# Mutating an antibody Fv against the Francisella His repressor

This site on the Francisella His repressor posed a problem of mixed chemistry. Its helices and connecting loops presented lysines, arginines, an aspartate and small polar residues alongside leucines and tyrosines. A binder had to cover the nonpolar surface without burying charges or hydrogen-bonding groups unpaired.

Target sequence: MSEIKNNEENLQGLYEVFTNFESVDDAKLFLEDLCTPVDLMAMAARWRVVKELKKDKSYRQIHAETGVSLTTISRVARCLTYGTNGYNTIYNKIKKEN

Starting Fv: VH: QVQLQESGPGLVKPSETLSLTCTVSGFSISEYWLHWVRQAPGKGLEWLGVIFDDGDTLYNTPFTSRLTISVDTSKNQFSLKLSSVTAADTAVYYCARESSIIIGHWGQGTLVTVSS VL: EIVLTQSPDFQSVTPKEKVTITCRASQSTYAPSHWYQQKPDQSPKLLIKHTDELASGIPSRFSGSGSGTDFTLTINSLEAEDAATYYCQQSAYNSVTFGQGTKLEIK

A model of the two together, with the target as the first chain:
């Protein structure tokens, strides 16, 4: 009971942080405190891969242009296609606002 | 030029295993995701499964106990095996390639009839 | 698991008319809808990707739209060569789902 319930409550609390950013600077400051630089760059690289996949590029082309490993590109693509659609949702929101 | 071609027996007896091969050209199968889709006569498209670039698979739930998709990278081929077939497995079988999250290239299809 | 339900199942149409085909998902996944055209005795051909983007080589009379659970394929001025069966498609939750198909015939 307690460990599983605590984990769910902790995750919910983290998700709520992301809905309380008012600016890019808020997100930057929080993520830099929360994450190591290596983790942060890895997350940014995965988001870049989402954007390149939407442009109908091959994995090899994305690898050549970004330096991101083929394994990482494939895993991002699986989440984009067969996951929860969190990437698609946010991509579409950002594309509409631009 | 990207091409996919299905091959295999057009007639399979009930209770036996349906076995098909897709031969591809113009790309390496190790770089893309590869699907099998079928279509019973007069019916719609039915997804069977996908094999990923690392050999992992996803199968449509009704087929999980009967379906095997595999890859032979040395021949640039991937295959379908469907065990314990019945007349309900009579269909045109297509292989297809998924690139950049889109299933965009399809083979011509091959009809497989399950009959005594 | 997602079920895609298309409407109508069948429509007899006159050239030059506007045709609308709908696709309703059984739940909202935020997944895009893709659309395929299949002419008799041919393999499926991609028409619309990512809900509203034309695939390469597809005429501008085709368009797609939608969000949430409701998606639409529109043919703004039907041509005789558009007689075919049309399928919507989504991928989510470890599966690929096609709609049941919409057959268009020329009057």
């Amino acid at each position: 009971m307690s460990e599983i319930k605590n984990n769910e409550e902790n995750l919910q609390g983290l998700y709520e942080v992301f809905t309380n950013f008012e600016s890019v600077d808020d997100a930057k400051l929080f993520l830099e405190d929360l994450c190591t630089p290596v983790d942060l760059m890895a997350m940014a690289a995965r988001w870049r891969v989402v954007k390149e996949l939407k442009k109908d590029k091959s994995y090899r082309q994305i690898h050549a242009e970004t330096g991101v490993s083929l394994t990482t590109i494939s895993r991002v693509a699986r989440c984009l296609t067969y996951g929860t659609n969190g990437y698609n949702t946010i991509y579409n929101k950002i594309k509409k606002e631009n | 030029q990207v091409q996919l071609q299905e091959s295999g027996p057009g007639l399979v007896k009930p209770s036996e295993t349906l076995s098909l091969t897709c031969t591809v050209s113009g790309f390496s199968i190790s770089e893309y995701w590869l699907h099998w889709v079928r279509q019973a006569p007069g019916k719609g498209l039915e997804w069977l499964g996908v094999i990923f670039d690392d050999g992992d698979t996803l199968y449509n739930t009704p087929f999980t106990s009967r379906l095997t998709i595999s890859v032979d990278t040395s021949k640039n081929q991937f295959s379908l095996k469907l065990s314990s077939v019945t007349a309900a497995d009579t269909a045109v079988y297509y292989c297809a390639r998924e690139s950049s999250i889109i299933i965009g290239h399809w083979g011509q299809g091959t009809l497989v009839t399950v009959s005594s | 698991e997602i079920v895609l339900t298309q409407s109508p199942d069948f429509q007899s149409v006159t050239p030059k008319e506007k045709v609308t085909i709908t696709c309703r998902a059984s739940q909202s996944t935020y997944a895009p809808s893709h659309w395929y055209q299949q002419k008799p005795d041919q393999s499926p051909k991609l028409l619309i990707k990512h809900t509203d983007e034309l695939a390469s080589g597809i005429p501008s009379r085709f368009s797609g739209s939608g969000s949430g659970t409701d998606f639409t394929l529109t043919i703004n001025s039907l041509e005789a060569e558009d007689a075919a069966t049309y399928y919507c498609q989504q991928s989510a939750y470890n599966s690929v789902t096609f709609g049941q198909g919409t057959k268009l015939e020329i009057k």

Residues were numbered sequentially along each chain, not by an antibody scheme. All structures and outcomes here came from computation, and none from measurement. The starting Fv, which could not be placed reliably on the target, served as the initial running best.

## Variant 1

Heavy-chain Glu31→Gln/Val50→Arg/Leu58→Trp/Ser100→Phe was predicted to diminish binding. The mutations spanned all three heavy-chain binding loops (CDRs), adding bulk and making the net charge more positive. Without a dependable model of the complex, no contact could explain the loss.

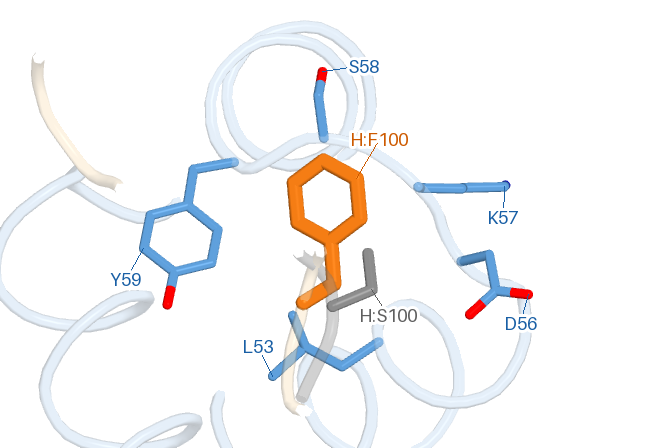
Heavy-chain Ser100→Phe, with the old side chain gray, the new one orange, and target Leu53, Asp56, Lys57 and Tyr59 blue. Only one of the repeated predictions is pictured each time, with dashes for its possible hydrogen bonds; the discussion ignores those that don't recur across predictions.

## Variant 2

Heavy-chain Phe52→Glu diminished predicted binding. A carboxylate replaced an aromatic ring in CDR-H2, suggesting that the ring was useful or the charge unwelcome, although the binding geometry remained uncertain.

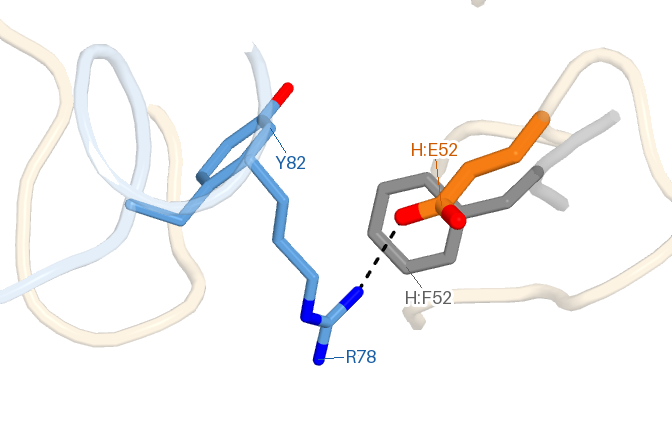
Heavy-chain Phe52→Glu with target Arg78 and Tyr82.

## Variant 3

With light-chain Ser91→Leu, binding was predicted to diminish. This CDR-L3 position may have favored a small or polar side chain over a branched hydrocarbon, but no reliable contacts were available to check that inference.

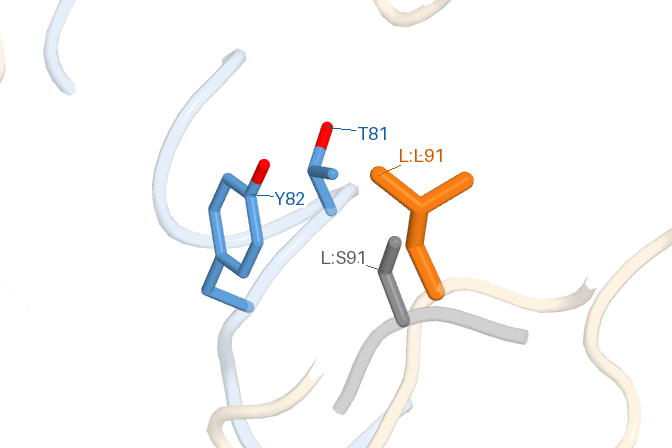
Light-chain Ser91→Leu with target Thr81 and Tyr82.

## Variant 4

Heavy-chain Asp54→Tyr left predicted binding about the same. Trading a CDR-H2 charge for an aromatic ring did not settle the Fv on the target, and the aspartate was retained.

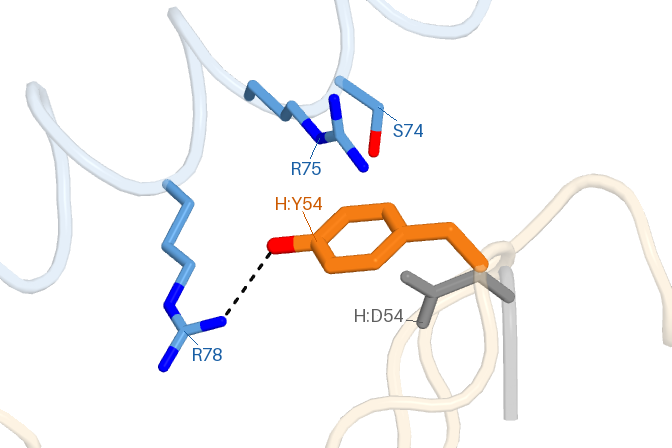
Heavy-chain Asp54→Tyr with target Ser74, Arg75 and Arg78.

## Variant 5

Heavy-chain Glu98→Tyr/Ile101→Met with light-chain Thr29→His/Pro32→Tyr was predicted to diminish binding. Three aromatic side chains entered CDR-H3 and CDR-L1 at once. The complex stayed poorly defined, and no single mutation could be blamed.

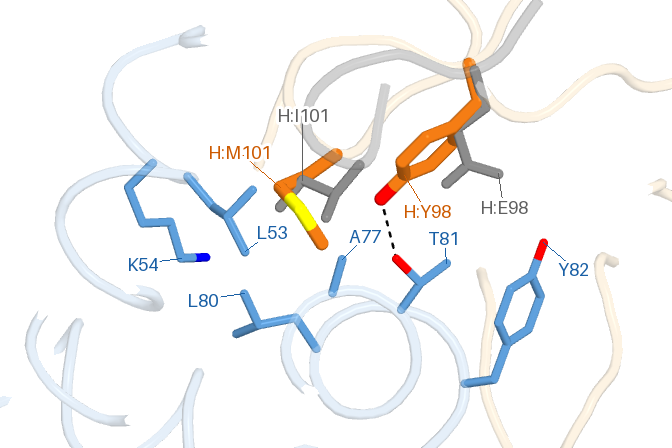
Heavy-chain Glu98→Tyr/Ile101→Met with target Leu53, Lys54, Ala77, Leu80, Thr81 and Tyr82.

## Variant 6

Pairing heavy-chain Ile101→Val with light-chain Tyr93→His made little difference to predicted binding. Both side chains shrank while keeping their aliphatic or aromatic character. Placement remained uncertain, and neither mutation was kept.

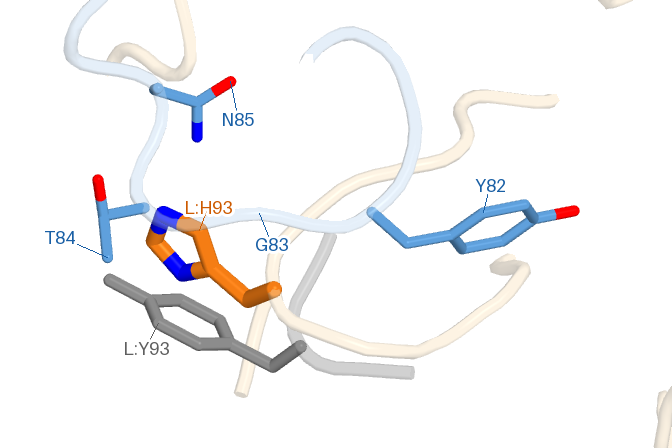
Light-chain Tyr93→His with target Tyr82, Gly83, Thr84 and Asn85.

## Variant 7

After light-chain Pro32→Thr, predicted binding was essentially unchanged. Removing proline's backbone restraint from CDR-L1 and adding a hydroxyl produced no well-defined complex, and the mutation was set aside.

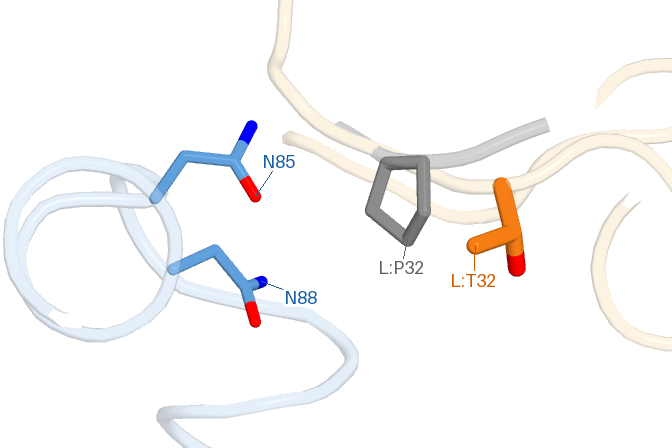
Light-chain Pro32→Thr with target Asn85 and Asn88.

## Variant 8

Light-chain Pro32→Tyr/Tyr93→Leu was predicted to leave binding roughly level. CDR-L1 gained an aromatic ring while CDR-L3 lost one. Without trustworthy contacts, two neutral mutations could not be told from two that cancelled, and neither was adopted.

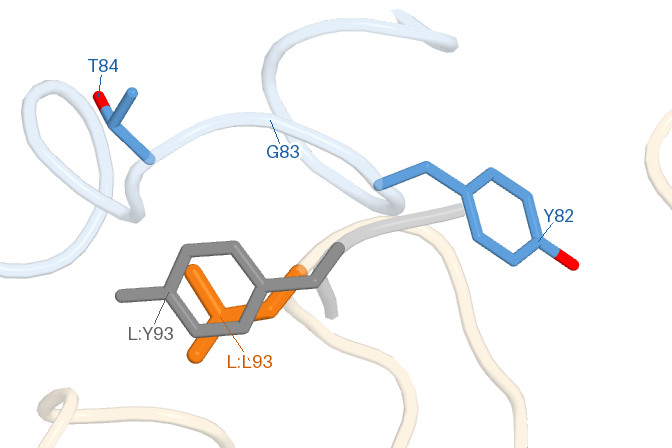
Light-chain Tyr93→Leu with target Tyr82, Gly83 and Thr84.

## Variant 9

Heavy-chain Glu98→Asp/Ser99→Ile with light-chain Ala31→Pro/Val96→Tyr diminished computed binding. The set shortened an acid, enlarged two side chains and introduced consecutive prolines into CDR-L1. The uncertain structure offered no explanation, and the starting Fv remained the running best.

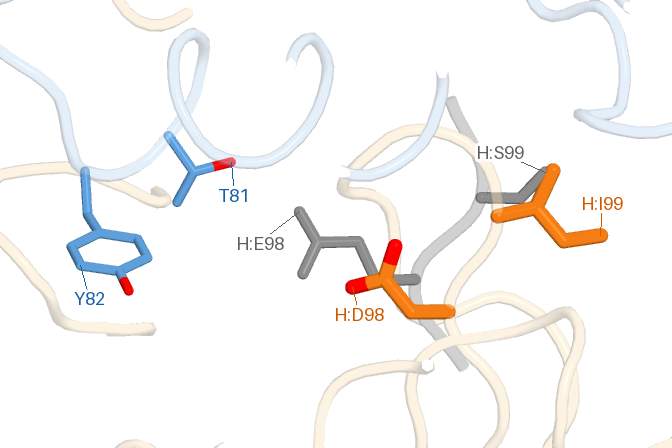
Heavy-chain Glu98→Asp/Ser99→Ile with target Thr81 and Tyr82.

## Variant 10

Heavy-chain Trp33→Phe was predicted to boost binding greatly and became the running best. The Fv now took a well-defined position, with this CDR-H1 phenylalanine resting against Ser74 and Arg78 on a target helix. The smaller ring plausibly fitted that helical face better than the bulky indole, although the starting design gave no reliable contacts for comparison.

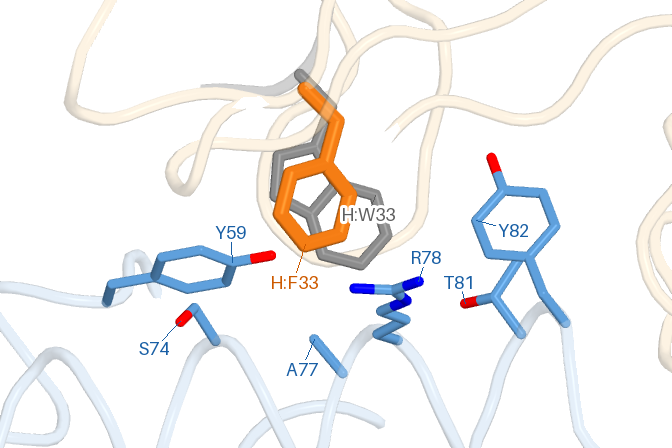
Heavy-chain Trp33→Phe with target Tyr59, Ser74, Ala77 and Arg78.

## Variant 11

Heavy-chain Ile101→Tyr was predicted to diminish binding. In CDR-H3, isoleucine had packed against target Ala77 and Leu80. Tyrosine kept Leu80, left Ala77 and reached Thr81 and Lys54, hydrogen-bonding to the lysine.

Elsewhere, light-chain Tyr93 gained a backbone hydrogen bond with target Tyr82, while heavy-chain Phe33 lost contact with target Ser74. The new bonds apparently did not repay the disturbed packing, and isoleucine stayed.

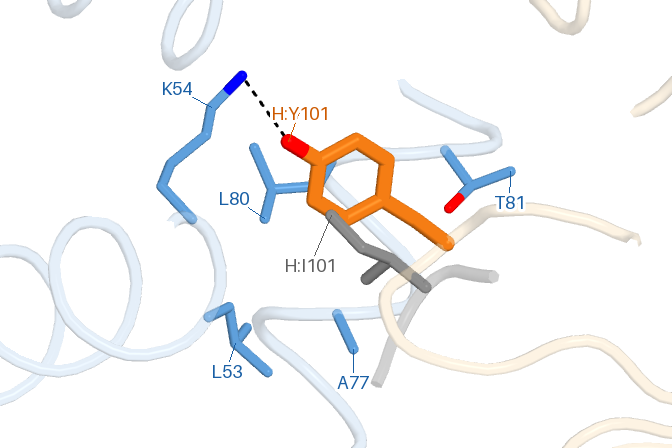
Heavy-chain Ile101→Tyr with target Lys54, Ala77, Leu80 and Thr81.

## Variant 12

Light-chain Ala92→Gly/Val96→Thr boosted predicted binding, and both mutations were carried forward. Glycine preserved alanine's backbone hydrogen bond with target Thr81, whereas threonine only grazed target Tyr82, against which valine had packed.

The gains appeared elsewhere: heavy-chain Ile101 reached target Leu53, and light-chain Tyr93 formed a backbone hydrogen bond with target Tyr82. A more pliable CDR-L3 may have settled closer to the target backbone, but the two mutations were not separated.

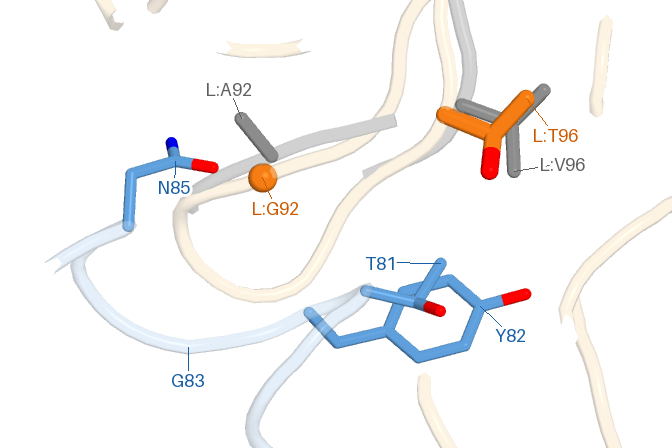
Light-chain Ala92→Gly/Val96→Thr with target Thr81, Tyr82, Gly83 and Asn85.

## Variant 13

Heavy-chain Glu31→Asp with light-chain Thr96→Val had no appreciable effect on predicted binding and was not kept. The shorter CDR-H1 acid still formed a salt bridge with target Arg60. Valine regained its packing against target Tyr82, but light-chain Ser91 lost its own contact with that residue, suggesting an even exchange.

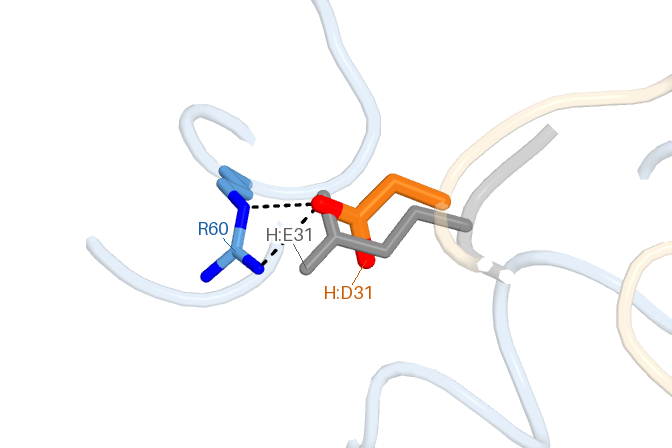
Heavy-chain Glu31→Asp with target Arg60.

## Variant 14

With heavy-chain Glu98→Gln, the prediction was a boost in binding, giving a new running best. The CDR-H3 glutamate had packed against target Tyr82 and hydrogen-bonded to it. Glutamine gave up the packing but bonded to both Thr81 and Tyr82, and light-chain His50 gained a hydrogen bond to target Asp56.

An amide can both donate and accept hydrogen bonds and costs less to bury than a carboxylate, which probably suited these uncharged partners.

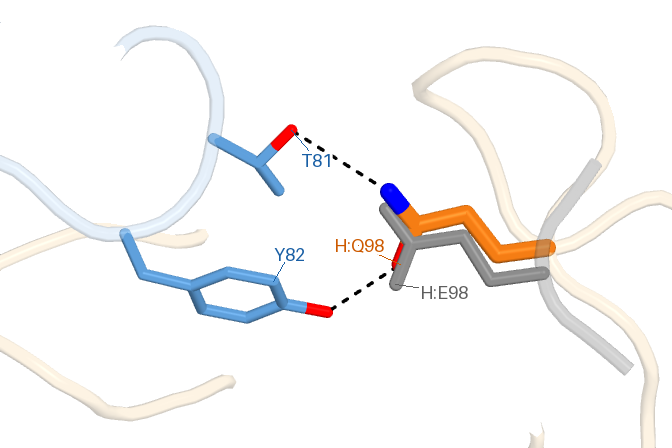
Heavy-chain Glu98→Gln with target Thr81 and Tyr82.

## Variant 15

Light-chain Tyr30→Ala/Pro32→Asp/Thr51→Asn/Ser95→Thr was predicted to boost binding, and all four mutations were retained. In CDR-L1, Tyr30 had rested on target Thr89. Alanine contacted both Asn88 and Thr89, and its backbone hydrogen-bonded to target Asn92. Light-chain Asp32 exchanged proline's packing against target Asn88 for a salt bridge with target Lys54.

Before and after, light-chain position 51 made no lasting target contact and position 95 only brushed target Tyr82. Closer approach and charge pairing by CDR-L1 offered a plausible explanation, though no mutation was isolated.

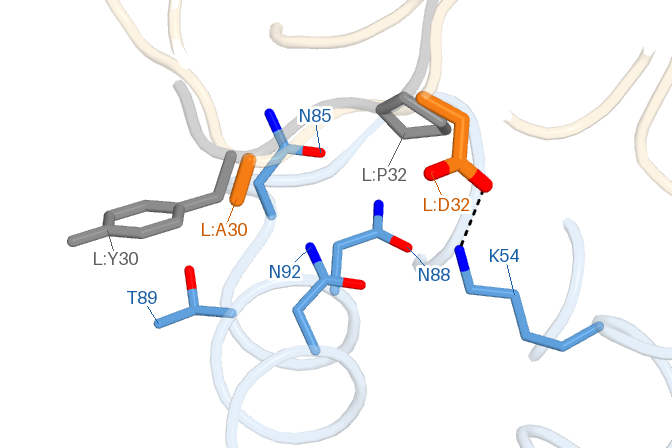
Light-chain Tyr30→Ala/Pro32→Asp with target Lys54, Asn88, Thr89 and Asn92.

## Variant 16

Heavy-chain Phe52→Gln with light-chain Ala31→His sharply diminished predicted binding and was discarded. The phenylalanine had lain against target Arg78 and Tyr82. Glutamine kept the Arg78 contact and added a hydrogen bond to it but lost Tyr82, which heavy-chain Phe33 now touched. Histidine hydrogen-bonded to target Asn85 and Asn88, which alanine had scarcely reached, while light-chain Tyr93 lost both its packing and its hydrogen bond with target Thr84.

Lost aromatic packing would agree with the result for heavy-chain Phe52→Glu, but disruption of the light-chain contacts could also have contributed.

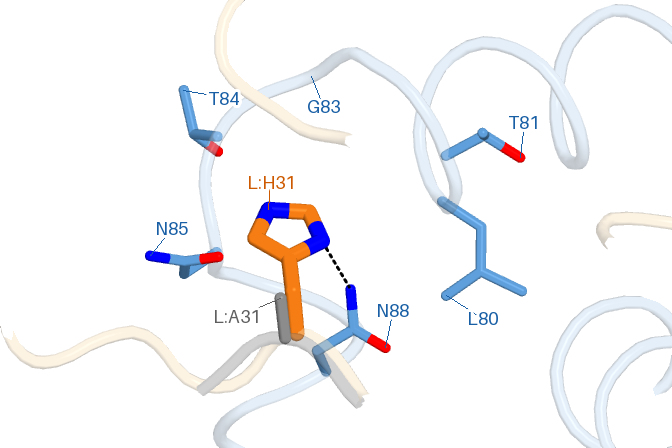
Light-chain Ala31→His with target Thr84, Asn85 and Asn88.

## Variant 17

Heavy-chain Phe33→Trp with light-chain Gly92→Ala was predicted to diminish binding, leaving the running best in place. Phenylalanine had covered target Tyr59, Ser74, Ala77 and Arg78. Tryptophan hydrogen-bonded to Tyr59 and shifted its packing from Tyr59 and Ser74 toward Thr81 and Tyr82. Alanine lost glycine's backbone hydrogen bond with target Thr81.

Heavy-chain Val50 and light-chain Thr96 gained contacts with target Tyr82, but heavy-chain His35 and Gln98 lost their hydrogen bonds to it, and heavy-chain Ser100 lost its backbone bond to target Tyr59. The added bulk of the two reversions may have displaced this polar network.

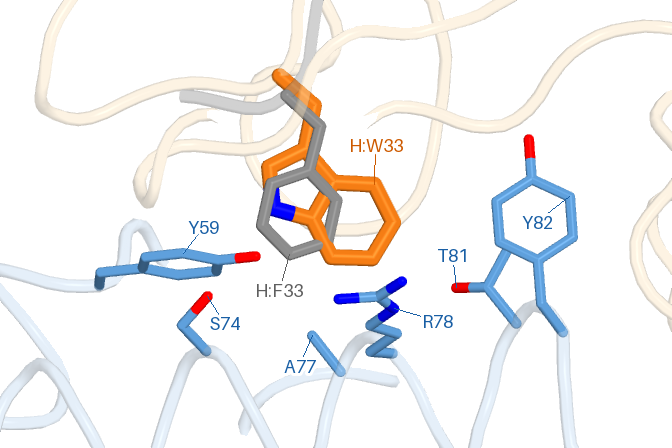
Heavy-chain Phe33→Trp with target Tyr59, Ser74, Ala77, Arg78, Thr81 and Tyr82.

## Final design

Variant 15 was the best overall, with far stronger predicted binding than the starting Fv and a confidently modelled interface. It carried heavy-chain Trp33→Phe/Glu98→Gln and light-chain Tyr30→Ala/Pro32→Asp/Thr51→Asn/Ala92→Gly/Ser95→Thr/Val96→Thr.

Final Fv: VH: QVQLQESGPGLVKPSETLSLTCTVSGFSISEYFLHWVRQAPGKGLEWLGVIFDDGDTLYNTPFTSRLTISVDTSKNQFSLKLSSVTAADTAVYYCARQSSIIIGHWGQGTLVTVSS VL: EIVLTQSPDFQSVTPKEKVTITCRASQSTAADSHWYQQKPDQSPKLLIKHNDELASGIPSRFSGSGSGTDFTLTINSLEAEDAATYYCQQSGYNTTTFGQGTKLEIK

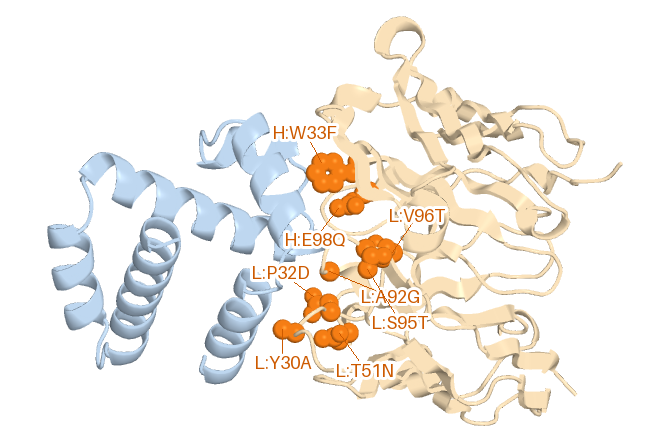
The whole final complex, with the target pale blue, the binder pale orange and side chains that differ from the start as orange spheres.

## What the predictions favored

The predictions favored moderately sized nonpolar side chains against the target helices. On the heavy chain, these were Phe33 over target Tyr59, Ser74, Ala77 and Arg78, Phe52 across target Arg78 and Tyr82, and Ile101 against target Leu53, Lys54, Ala77 and Leu80. Phe33 had the strongest support from a single mutation.

Around target Tyr82, neutral hydrogen-bonding partners were preferred. Heavy-chain His35 and Gln98 bonded to it, while the backbone of light-chain Gly92, Tyr93 and Asn94 paired with target residues 81 to 83. Small side chains at light-chain positions 30, 91 and 92 accompanied the best fit, although only position 91 was varied alone.

Complementary charges completed the modelled interface. Heavy-chain Glu31 met target Arg60, heavy-chain Asp53, Asp54 and Asp56 surrounded target Arg78, light-chain Asp32 met target Lys54, and light-chain Lys49 met target Asp56.

The predictions argued against tryptophan at heavy-chain 33, tyrosine at heavy-chain 101, polar replacements at heavy-chain 52 and leucine at light-chain 91. They also disfavored adding hydrogen bonds at the cost of the packing made by heavy-chain positions 33, 52 and 101.